The target was YtxJ, a bacillithiol system protein from Bacillaceae; the chain used here may represent only one domain of it. The binder was a 114-residue nanobody (VHH). Every structure and effect described here was computed, and none came from a binding measurement.

Target sequence: MSQQKIITVEEFETIAQEQQTFLIFKASTTCNISEDAFVEYNTYMSKNESLPSYYLYVQEARPLSNHIAEKYGVRHQSPQVLYVQNGEVTWNESHWRITVDSLTKHIG

Starting nanobody: QVQLVESGGGLVQAGGSLRLSCAASGSISSRSPKGWYRQAPGKQRELVAAIYTGGSTYYADSVKGRFTLSRDNAKNTVYLQMNSLKPEDTAVYYCNVYTGDDYWGQGTQVTVSS

Here is the predicted structure of the unmutated complex.
Amino acid sequence: MSQQKIITVEEFETIAQEQQTFLIFKASTTCNISEDAFVEYNTYMSKNESLPSYYLYVQEARPLSNHIAEKYGVRHQSPQVLYVQNGEVTWNESHWRITVDSLTKHIG
Amino acid sequence: QVQLVESGGGLVQAGGSLRLSCAASGSISSRSPKGWYRQAPGKQRELVAAIYTGGSTYYADSVKGRFTLSRDNAKNTVYLQMNSLKPEDTAVYYCNVYTGDDYWGQGTQVTVSS
Repeated sequence: MSQQKIITVEEFETIAQEQQTFLIFKASTTCNISEDAFVEYNTYMSKNESLPSYYLYVQEARPLSNHIAEKYGVRHQSPQVLYVQNGEVTWNESHWRITVDSLTKHIG
Repeated sequence: QVQLVESGGGLVQAGGSLRLSCAASGSISSRSPKGWYRQAPGKQRELVAAIYTGGSTYYADSVKGRFTLSRDNAKNTVYLQMNSLKPEDTAVYYCNVYTGDDYWGQGTQVTVSS
């Protein structure tokens, strides 16, 4: 599995400095939509293992979640996936719209 | 080649029922998320109910317990059973399918008279 759990702003900033292209998944521990979206995210990643990918749980990583929204200027949602290319979020999606099909369409 | 065929709207008395259907055709997967939005005059389009790839459903608070969404994957069709209708439910109802791109039906009017 290529995806790694992150918790802290420091962990994230190291990633953002070292990686030009990566995927971030924000999960929530409190809703069925997030569980379904996480299954879709993991399924996509099982077929795309070369893409660096990181996930966080909003409830245990609130400062990090807020930092990501501020850094990229993208409204926080959960569940949410953010595709980062060259310091910008070029695509993001949330809730029931996080699917293998939408990830494939917009990322590859 | 992608088509969404909506049916089931109309005029009904308060307390009545309607069943909306939306058949998706073309290359749309039967597993693609499908749902219903509605838009009343002067209001923003709101999500009413959706069924996700894994089969989980969502209902807006205003319709919980009154509306039931179901899916027939063999017919690539989603249904919205609307019971105990209220005048507040009056709106144009739109079918939506999401494949990575959004597809919308033409809308069907639901009018609930007191």

The site on the target comprised the helical residues N32, I33, D36, V39, E40, D101, S102, K105 and H106, the strand residues W91 and E93, and the loop residues W96, R97 and T99. Numbering runs sequentially along each chain and follows no antibody scheme. From here on, target residues are labelled as such, and all others belong to the nanobody. Each candidate was built on the baseline, the best design up to that point, and compared with it.

The first candidate carried Y98S in CDR3. The tyrosine had hydrogen-bonded to target E93 and lain against target W96, R97 and S102. Predicted affinity decreased, and the starting design remained the baseline. The variant could not be placed reliably on the target, so its contacts were unknown. Serine retained a hydroxyl, but probably lacked both the reach to use it and the broad surface of the ring.

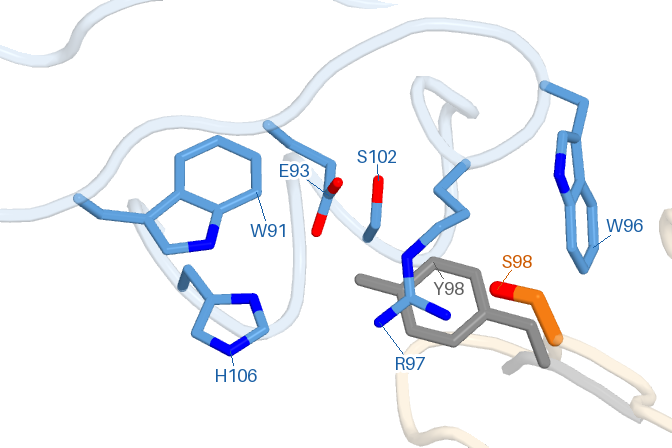
Y98S is shown with target W91, E93, W96, R97, S102 and H106, with the old side chain in gray, the new one in orange and target residues in blue. Throughout, dashed lines are the polar contacts of just the one model drawn; the text counts only contacts that most of the models share.

Next came D102N, at a CDR3 aspartate that formed a salt bridge with target R97. This candidate underperformed in silico and was dropped. No dependable binding geometry emerged. Asparagine is close to aspartate in size and shape, which suggested that the negative charge was what counted opposite the arginine.

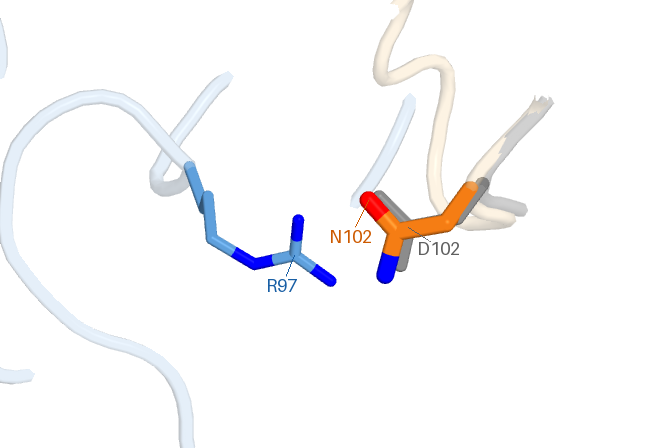
D102N is overlaid on the baseline pose beside target R97.

In CDR2, S56K put a long, positive side chain in place of a serine hydrogen-bonded to target D36. Predicted affinity increased greatly, and the candidate became the baseline. K56 lay against target D36 and formed a salt bridge with it, while R31 in CDR1 gained a salt bridge to target E40. Better charge complementarity with this acidic helix was the likely reason.

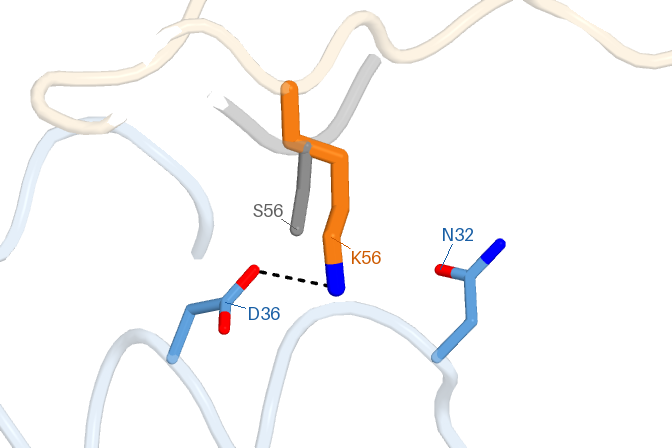
S56K is shown with target N32 and D36.

G100Y introduced a ring at a CDR3 glycine whose backbone hydrogen-bonded to target H106. The edit was predicted to destabilize the complex severely and was not kept. The variant's placement was uncertain. A backbone so close to the target may have left no room for a ring, or the loop may have needed a conformation that only glycine adopts easily.

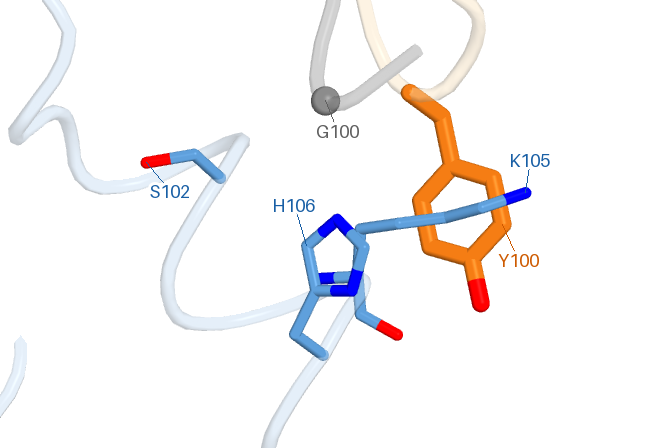
G100Y is overlaid on the baseline pose near target S102, K105 and H106.

Y52S shortened a CDR2 tyrosine that, in the current baseline, touched target D36, A37, W96 and I98 and hydrogen-bonded to the backbone of target I98. The candidate outperformed the baseline in silico, so Y52S was carried forward with S56K. S52 hydrogen-bonded to target D36, and K56 gained a salt bridge with target E35. Although the ring had made extensive contact, a small polar residue may have let CDR2 settle more favorably against the helix.

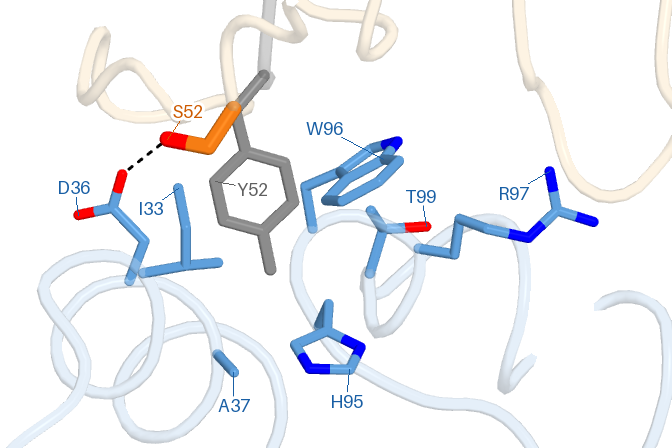
Y52S is shown among target I33, D36, A37, H95, W96, R97 and T99.

S52N+T53H+T57F altered three CDR2 positions. S52 had hydrogen-bonded to target D36, T53 had hydrogen-bonded to target E40 and rested against target E40 and T99, and T57 had no lasting contact. Predicted affinity decreased sharply, and the baseline stood. The complex could not be modelled with confidence. All three replacements were larger, making crowding plausible, but their effects could not be separated.

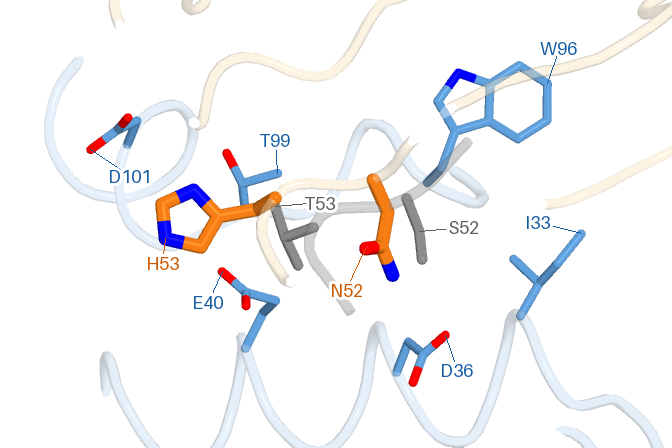
S52N and T53H are shown with target I33, D36, E40, W96, T99 and D101.

D101Y replaced the CDR3 aspartate that formed a salt bridge with target K105. The edit was predicted to destabilize the complex and was discarded. Y101 only grazed that lysine. The neutral ring apparently offered too little to make up for the lost charge pair.

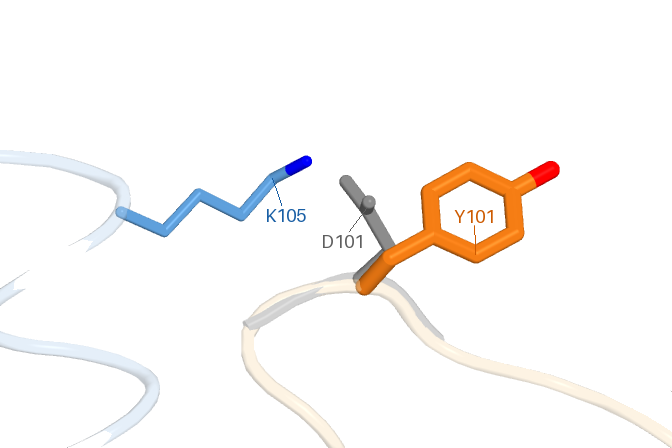
D101Y is shown beside target K105.

G54R+K56S+T57S moved the positive charge along CDR2. G54 had only brushed target D36, K56 had touched target N32 and D36 and paired with target E35, and T57 had no regular partner. Predicted affinity increased, and all three edits joined Y52S in the baseline, returning position 56 to its original serine. R54 lay along target D36 and V39 and formed a salt bridge with the aspartate. S56 touched target N32 and I33 and hydrogen-bonded to target D36. S57 made no steady contact, and Y58 lost its contact with target I33. Position 54 may have been a better place from which to reach the acidic helix, though no edit was tested alone.

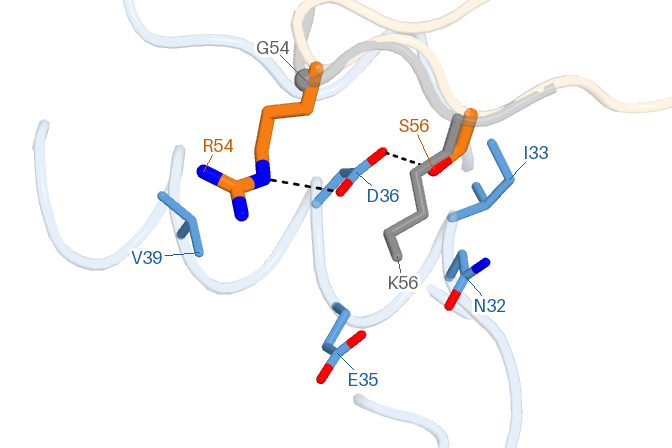
G54R and K56S are shown with target N32, I33, E35, D36 and V39.

T53L exchanged the CDR2 threonine that hydrogen-bonded to target E40 and sat against target E40 and T99. In silico, the candidate underperformed, so threonine stayed. Leucine still touched target E40, but the hydrogen bond and the contact with target T99 were gone, and S52 no longer packed against target D36. A compact hydroxyl-bearing residue seemed to suit the glutamate better than a larger hydrocarbon did.

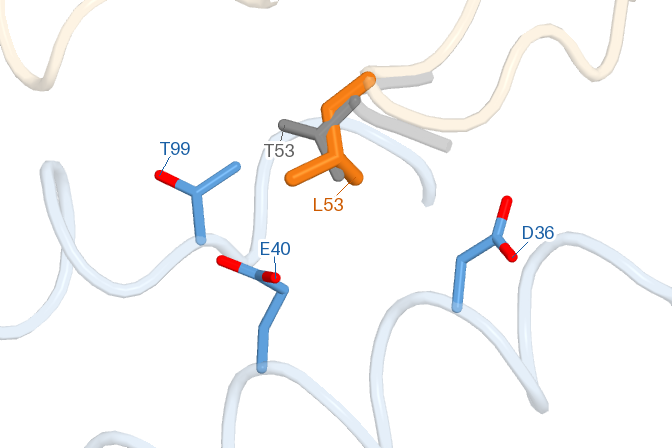
T53L is shown with target D36, E40 and T99.

Y98K placed a lysine where the CDR3 tyrosine hydrogen-bonded to target E93 and leaned on target R97 and S102. A large decrease in predicted affinity followed, and the edit was rejected. There was no trustworthy model of the new contacts. Lysine could in principle have paired with the glutamate, but it lacked the flat ring and may have been repelled by target R97.

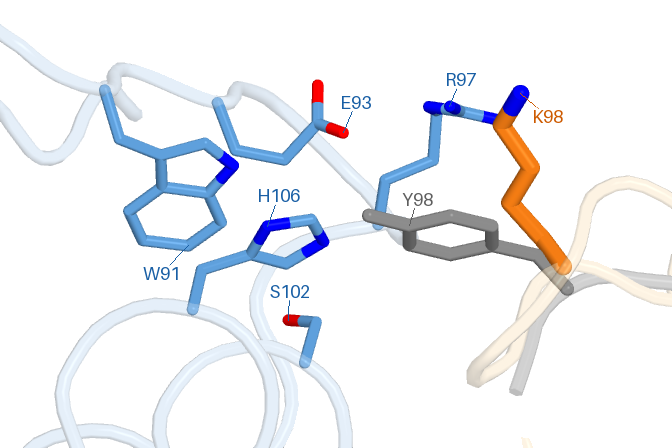
Y98K is overlaid on the baseline pose with target W91, E93, R97, S102 and H106.

R31Y+S52H+R54Y brought aromatic residues into CDR1 and CDR2. R31 had made only marginal contact with target E40, S52 had touched and hydrogen-bonded to target D36, and R54 had formed a salt bridge with that aspartate while touching target V39. The candidate underperformed by a wide margin in silico and was set aside. Y31 found no steady partner. H52 touched target D36, E40 and W96 and hydrogen-bonded to the backbone of target I98; Y54 touched target D36, V39 and E40 and hydrogen-bonded to the last. Meanwhile, T53 lost its hydrogen bond to target E40 and its contact with target T99, and Y58 lost target W96. The new contacts probably could not offset the missing salt bridge and the disturbed neighbors.

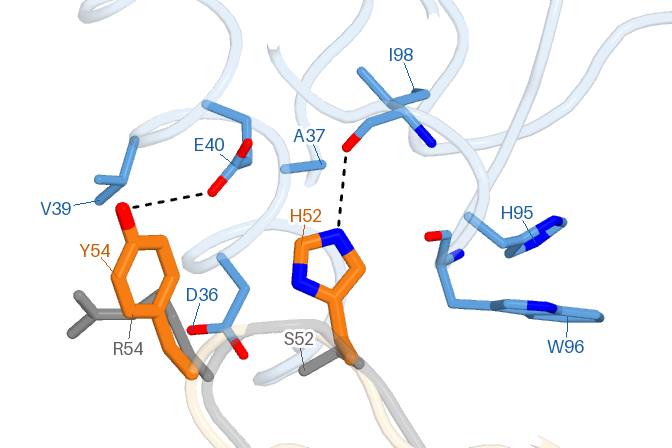
S52H and R54Y are shown among target D36, A37, V39, E40, H95, W96 and I98.

I28V trimmed a CDR1 isoleucine that had no consistent contact with the target. Predicted affinity was essentially unchanged, and the baseline kept isoleucine. Valine did not engage the target either, as seemed reasonable for a conservative edit outside the interface.

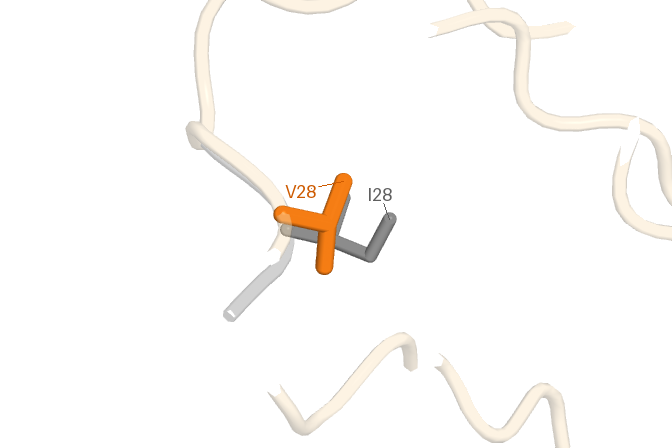
I28V is shown with no target residue near enough to be drawn.

P33H+R54Y+G100P touched all three CDRs. P33 had rested on target W96 and T99, R54 had paired with target D36 and contacted target V39, and the G100 backbone had hydrogen-bonded to target H106. Together the edits were predicted to destabilize the complex strongly, and none was kept. No reliable arrangement was found. Losing the arginine's charge, enlarging the residue beside the tryptophan and constraining CDR3 with proline could each have contributed.

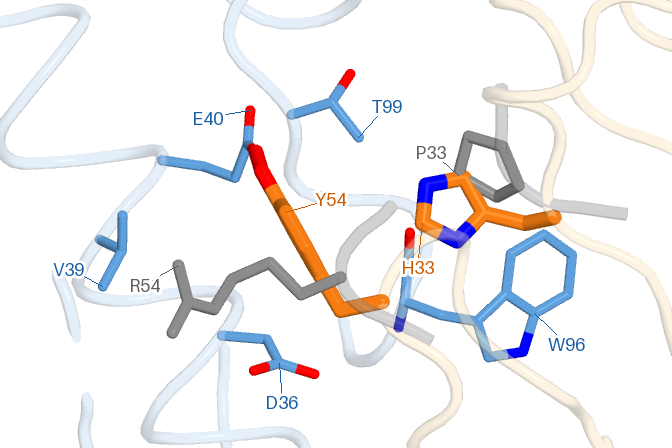
P33H and R54Y are shown with target D36, V39, E40, W96 and T99.

T99I changed a CDR3 threonine that lightly brushed target D101 and S102. Predicted affinity decreased, leaving the baseline as it was. Isoleucine made no persistent contact with the target. So small a change in contacts did not readily explain the result.

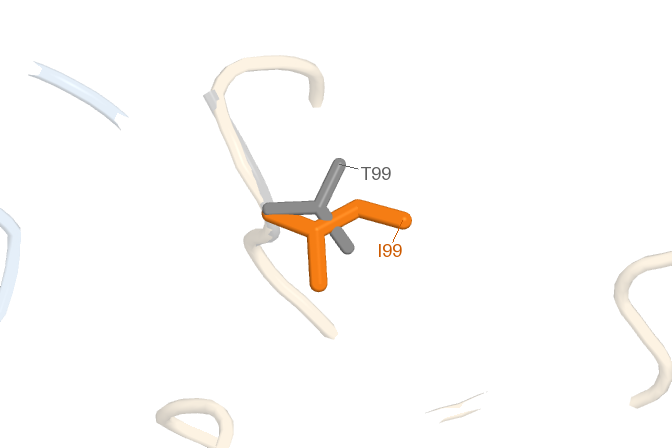
The nanobody's T99I is shown with no target residue within drawing range.

R54K+S56L+T99E spanned CDR2 and CDR3. R54 had bridged to target D36 and touched target V39, S56 had hydrogen-bonded to target D36 and touched target N32 and I33, and T99 had grazed target D101 and S102. The candidate heavily underperformed in silico and was dropped. Its binding mode was unresolved. Lysine preserved the charge at 54, but leucine could not supply the serine's hydrogen bond, and glutamate may have been repelled by target D101. Which edit mattered most was unknown.

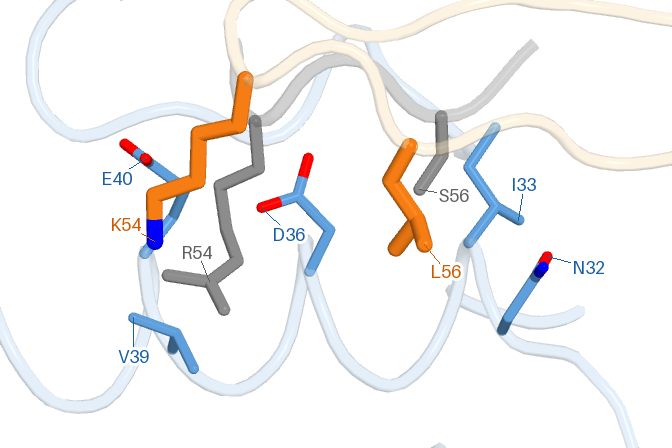
R54K and S56L are shown with target N32, I33, D36, V39 and E40.

D101G removed the CDR3 side chain that paired with target K105. Predicted affinity decreased steeply, and aspartate was retained. Glycine scarcely reached the lysine. As with D101Y, the lost salt bridge was the likely cause, and extra flexibility next to G100 may have added to the cost.

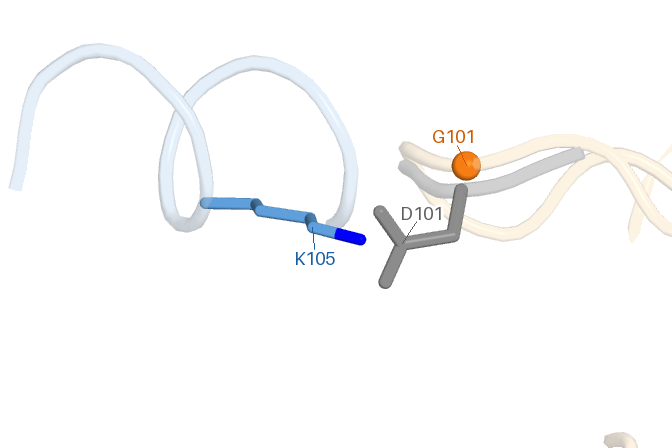
D101G is shown beside target K105.

G100L added a branched side chain to the glycine whose backbone bonded to target H106. It was predicted to destabilize the complex greatly and was not adopted. The variant had no well-defined position on the target. Leucine and tyrosine had now fared alike, consistent with either tight space or a need for glycine's backbone freedom.

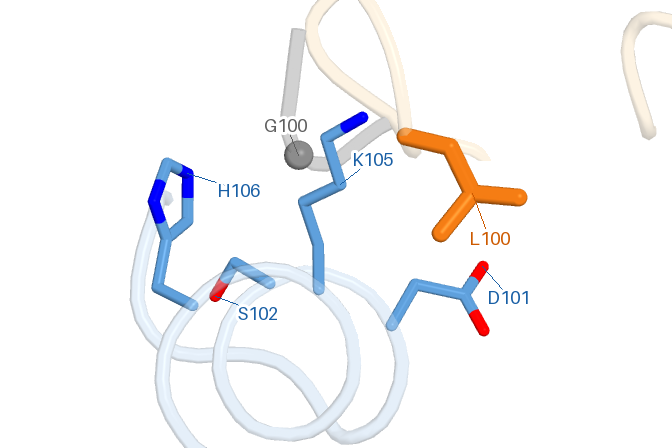
G100L is overlaid on the baseline pose with target D101, S102, K105 and H106.

Y98F+G100A+D102Y lay wholly within CDR3. Y98 had hydrogen-bonded to target E93 and touched target R97 and S102, G100 had bonded through its backbone to target H106, and D102 had paired with target R97. Predicted affinity decreased by a large amount, and the baseline held. The modelled complex was too uncertain to interpret. The edits removed a hydroxyl, a glycine and a charge at once, so the result did not establish the cost of any one.

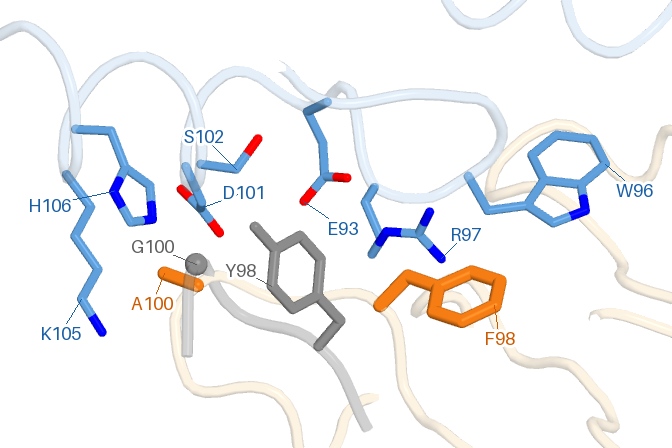
Y98F and G100A are shown among target E93, W96, R97, D101, S102, K105 and H106.

P33D+Y98G+T99D changed the proline lying on target W96 and T99, the tyrosine engaging target E93, R97 and S102, and the threonine skimming target D101 and S102. This candidate markedly underperformed in silico and was discarded. It yielded no convincing placement. Removing two packing surfaces while adding carboxylates, which are costly to bury, offered a plausible joint explanation.

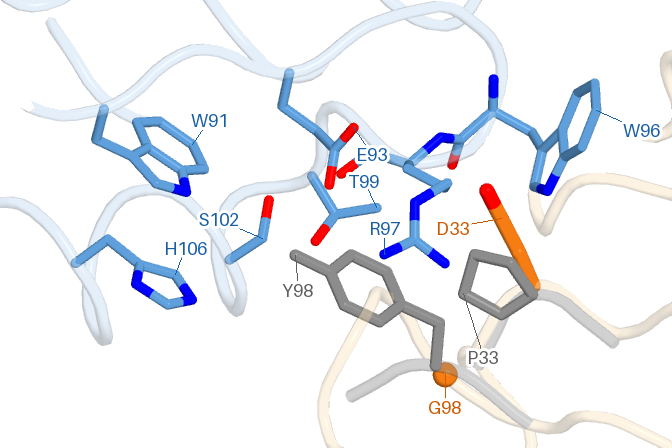
P33D and Y98G are overlaid on the baseline pose with target W91, E93, W96, R97, T99, S102 and H106.

The best design overall was Y52S+G54R+T57S, in which the earlier S56K had been reversed. It far outperformed the starting nanobody in silico, and its interface was predicted with confidence.

Final nanobody: QVQLVESGGGLVQAGGSLRLSCAASGSISSRSPKGWYRQAPGKQRELVAAISTRGSSYYADSVKGRFTLSRDNAKNTVYLQMNSLKPEDTAVYYCNVYTGDDYWGQGTQVTVSS

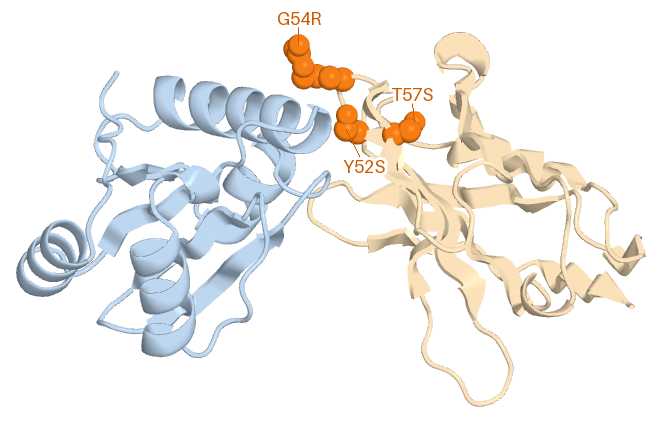
The whole final complex is shown with the target in pale blue, the nanobody in pale orange and the side chains that differ from the start as orange spheres.

Against the target's acidic helix, the predictions favored a CDR2 with one positive residue among small hydroxyl-bearing ones. In the best arrangement, R54 formed a salt bridge with target D36, S52 and S56 hydrogen-bonded to the same aspartate, and T53 hydrogen-bonded to target E40. Target W96 was met by the nonpolar surfaces of P33, framework L47, A50 and Y58, although none of these was edited alone.

In CDR3, the predictions favored the original residues: tyrosine at 98 to reach target E93 and lie against target R97, threonine at 99, glycine at 100 for the backbone bond to target H106, and aspartates at 101 and 102 opposite target K105 and R97. They disfavored neutralizing either aspartate, removing the ring at 98, and placing bulky side chains at 52, 53 or 100. On this surface, matched charges and well-placed small polar groups generally gave higher predicted affinity than added bulk did.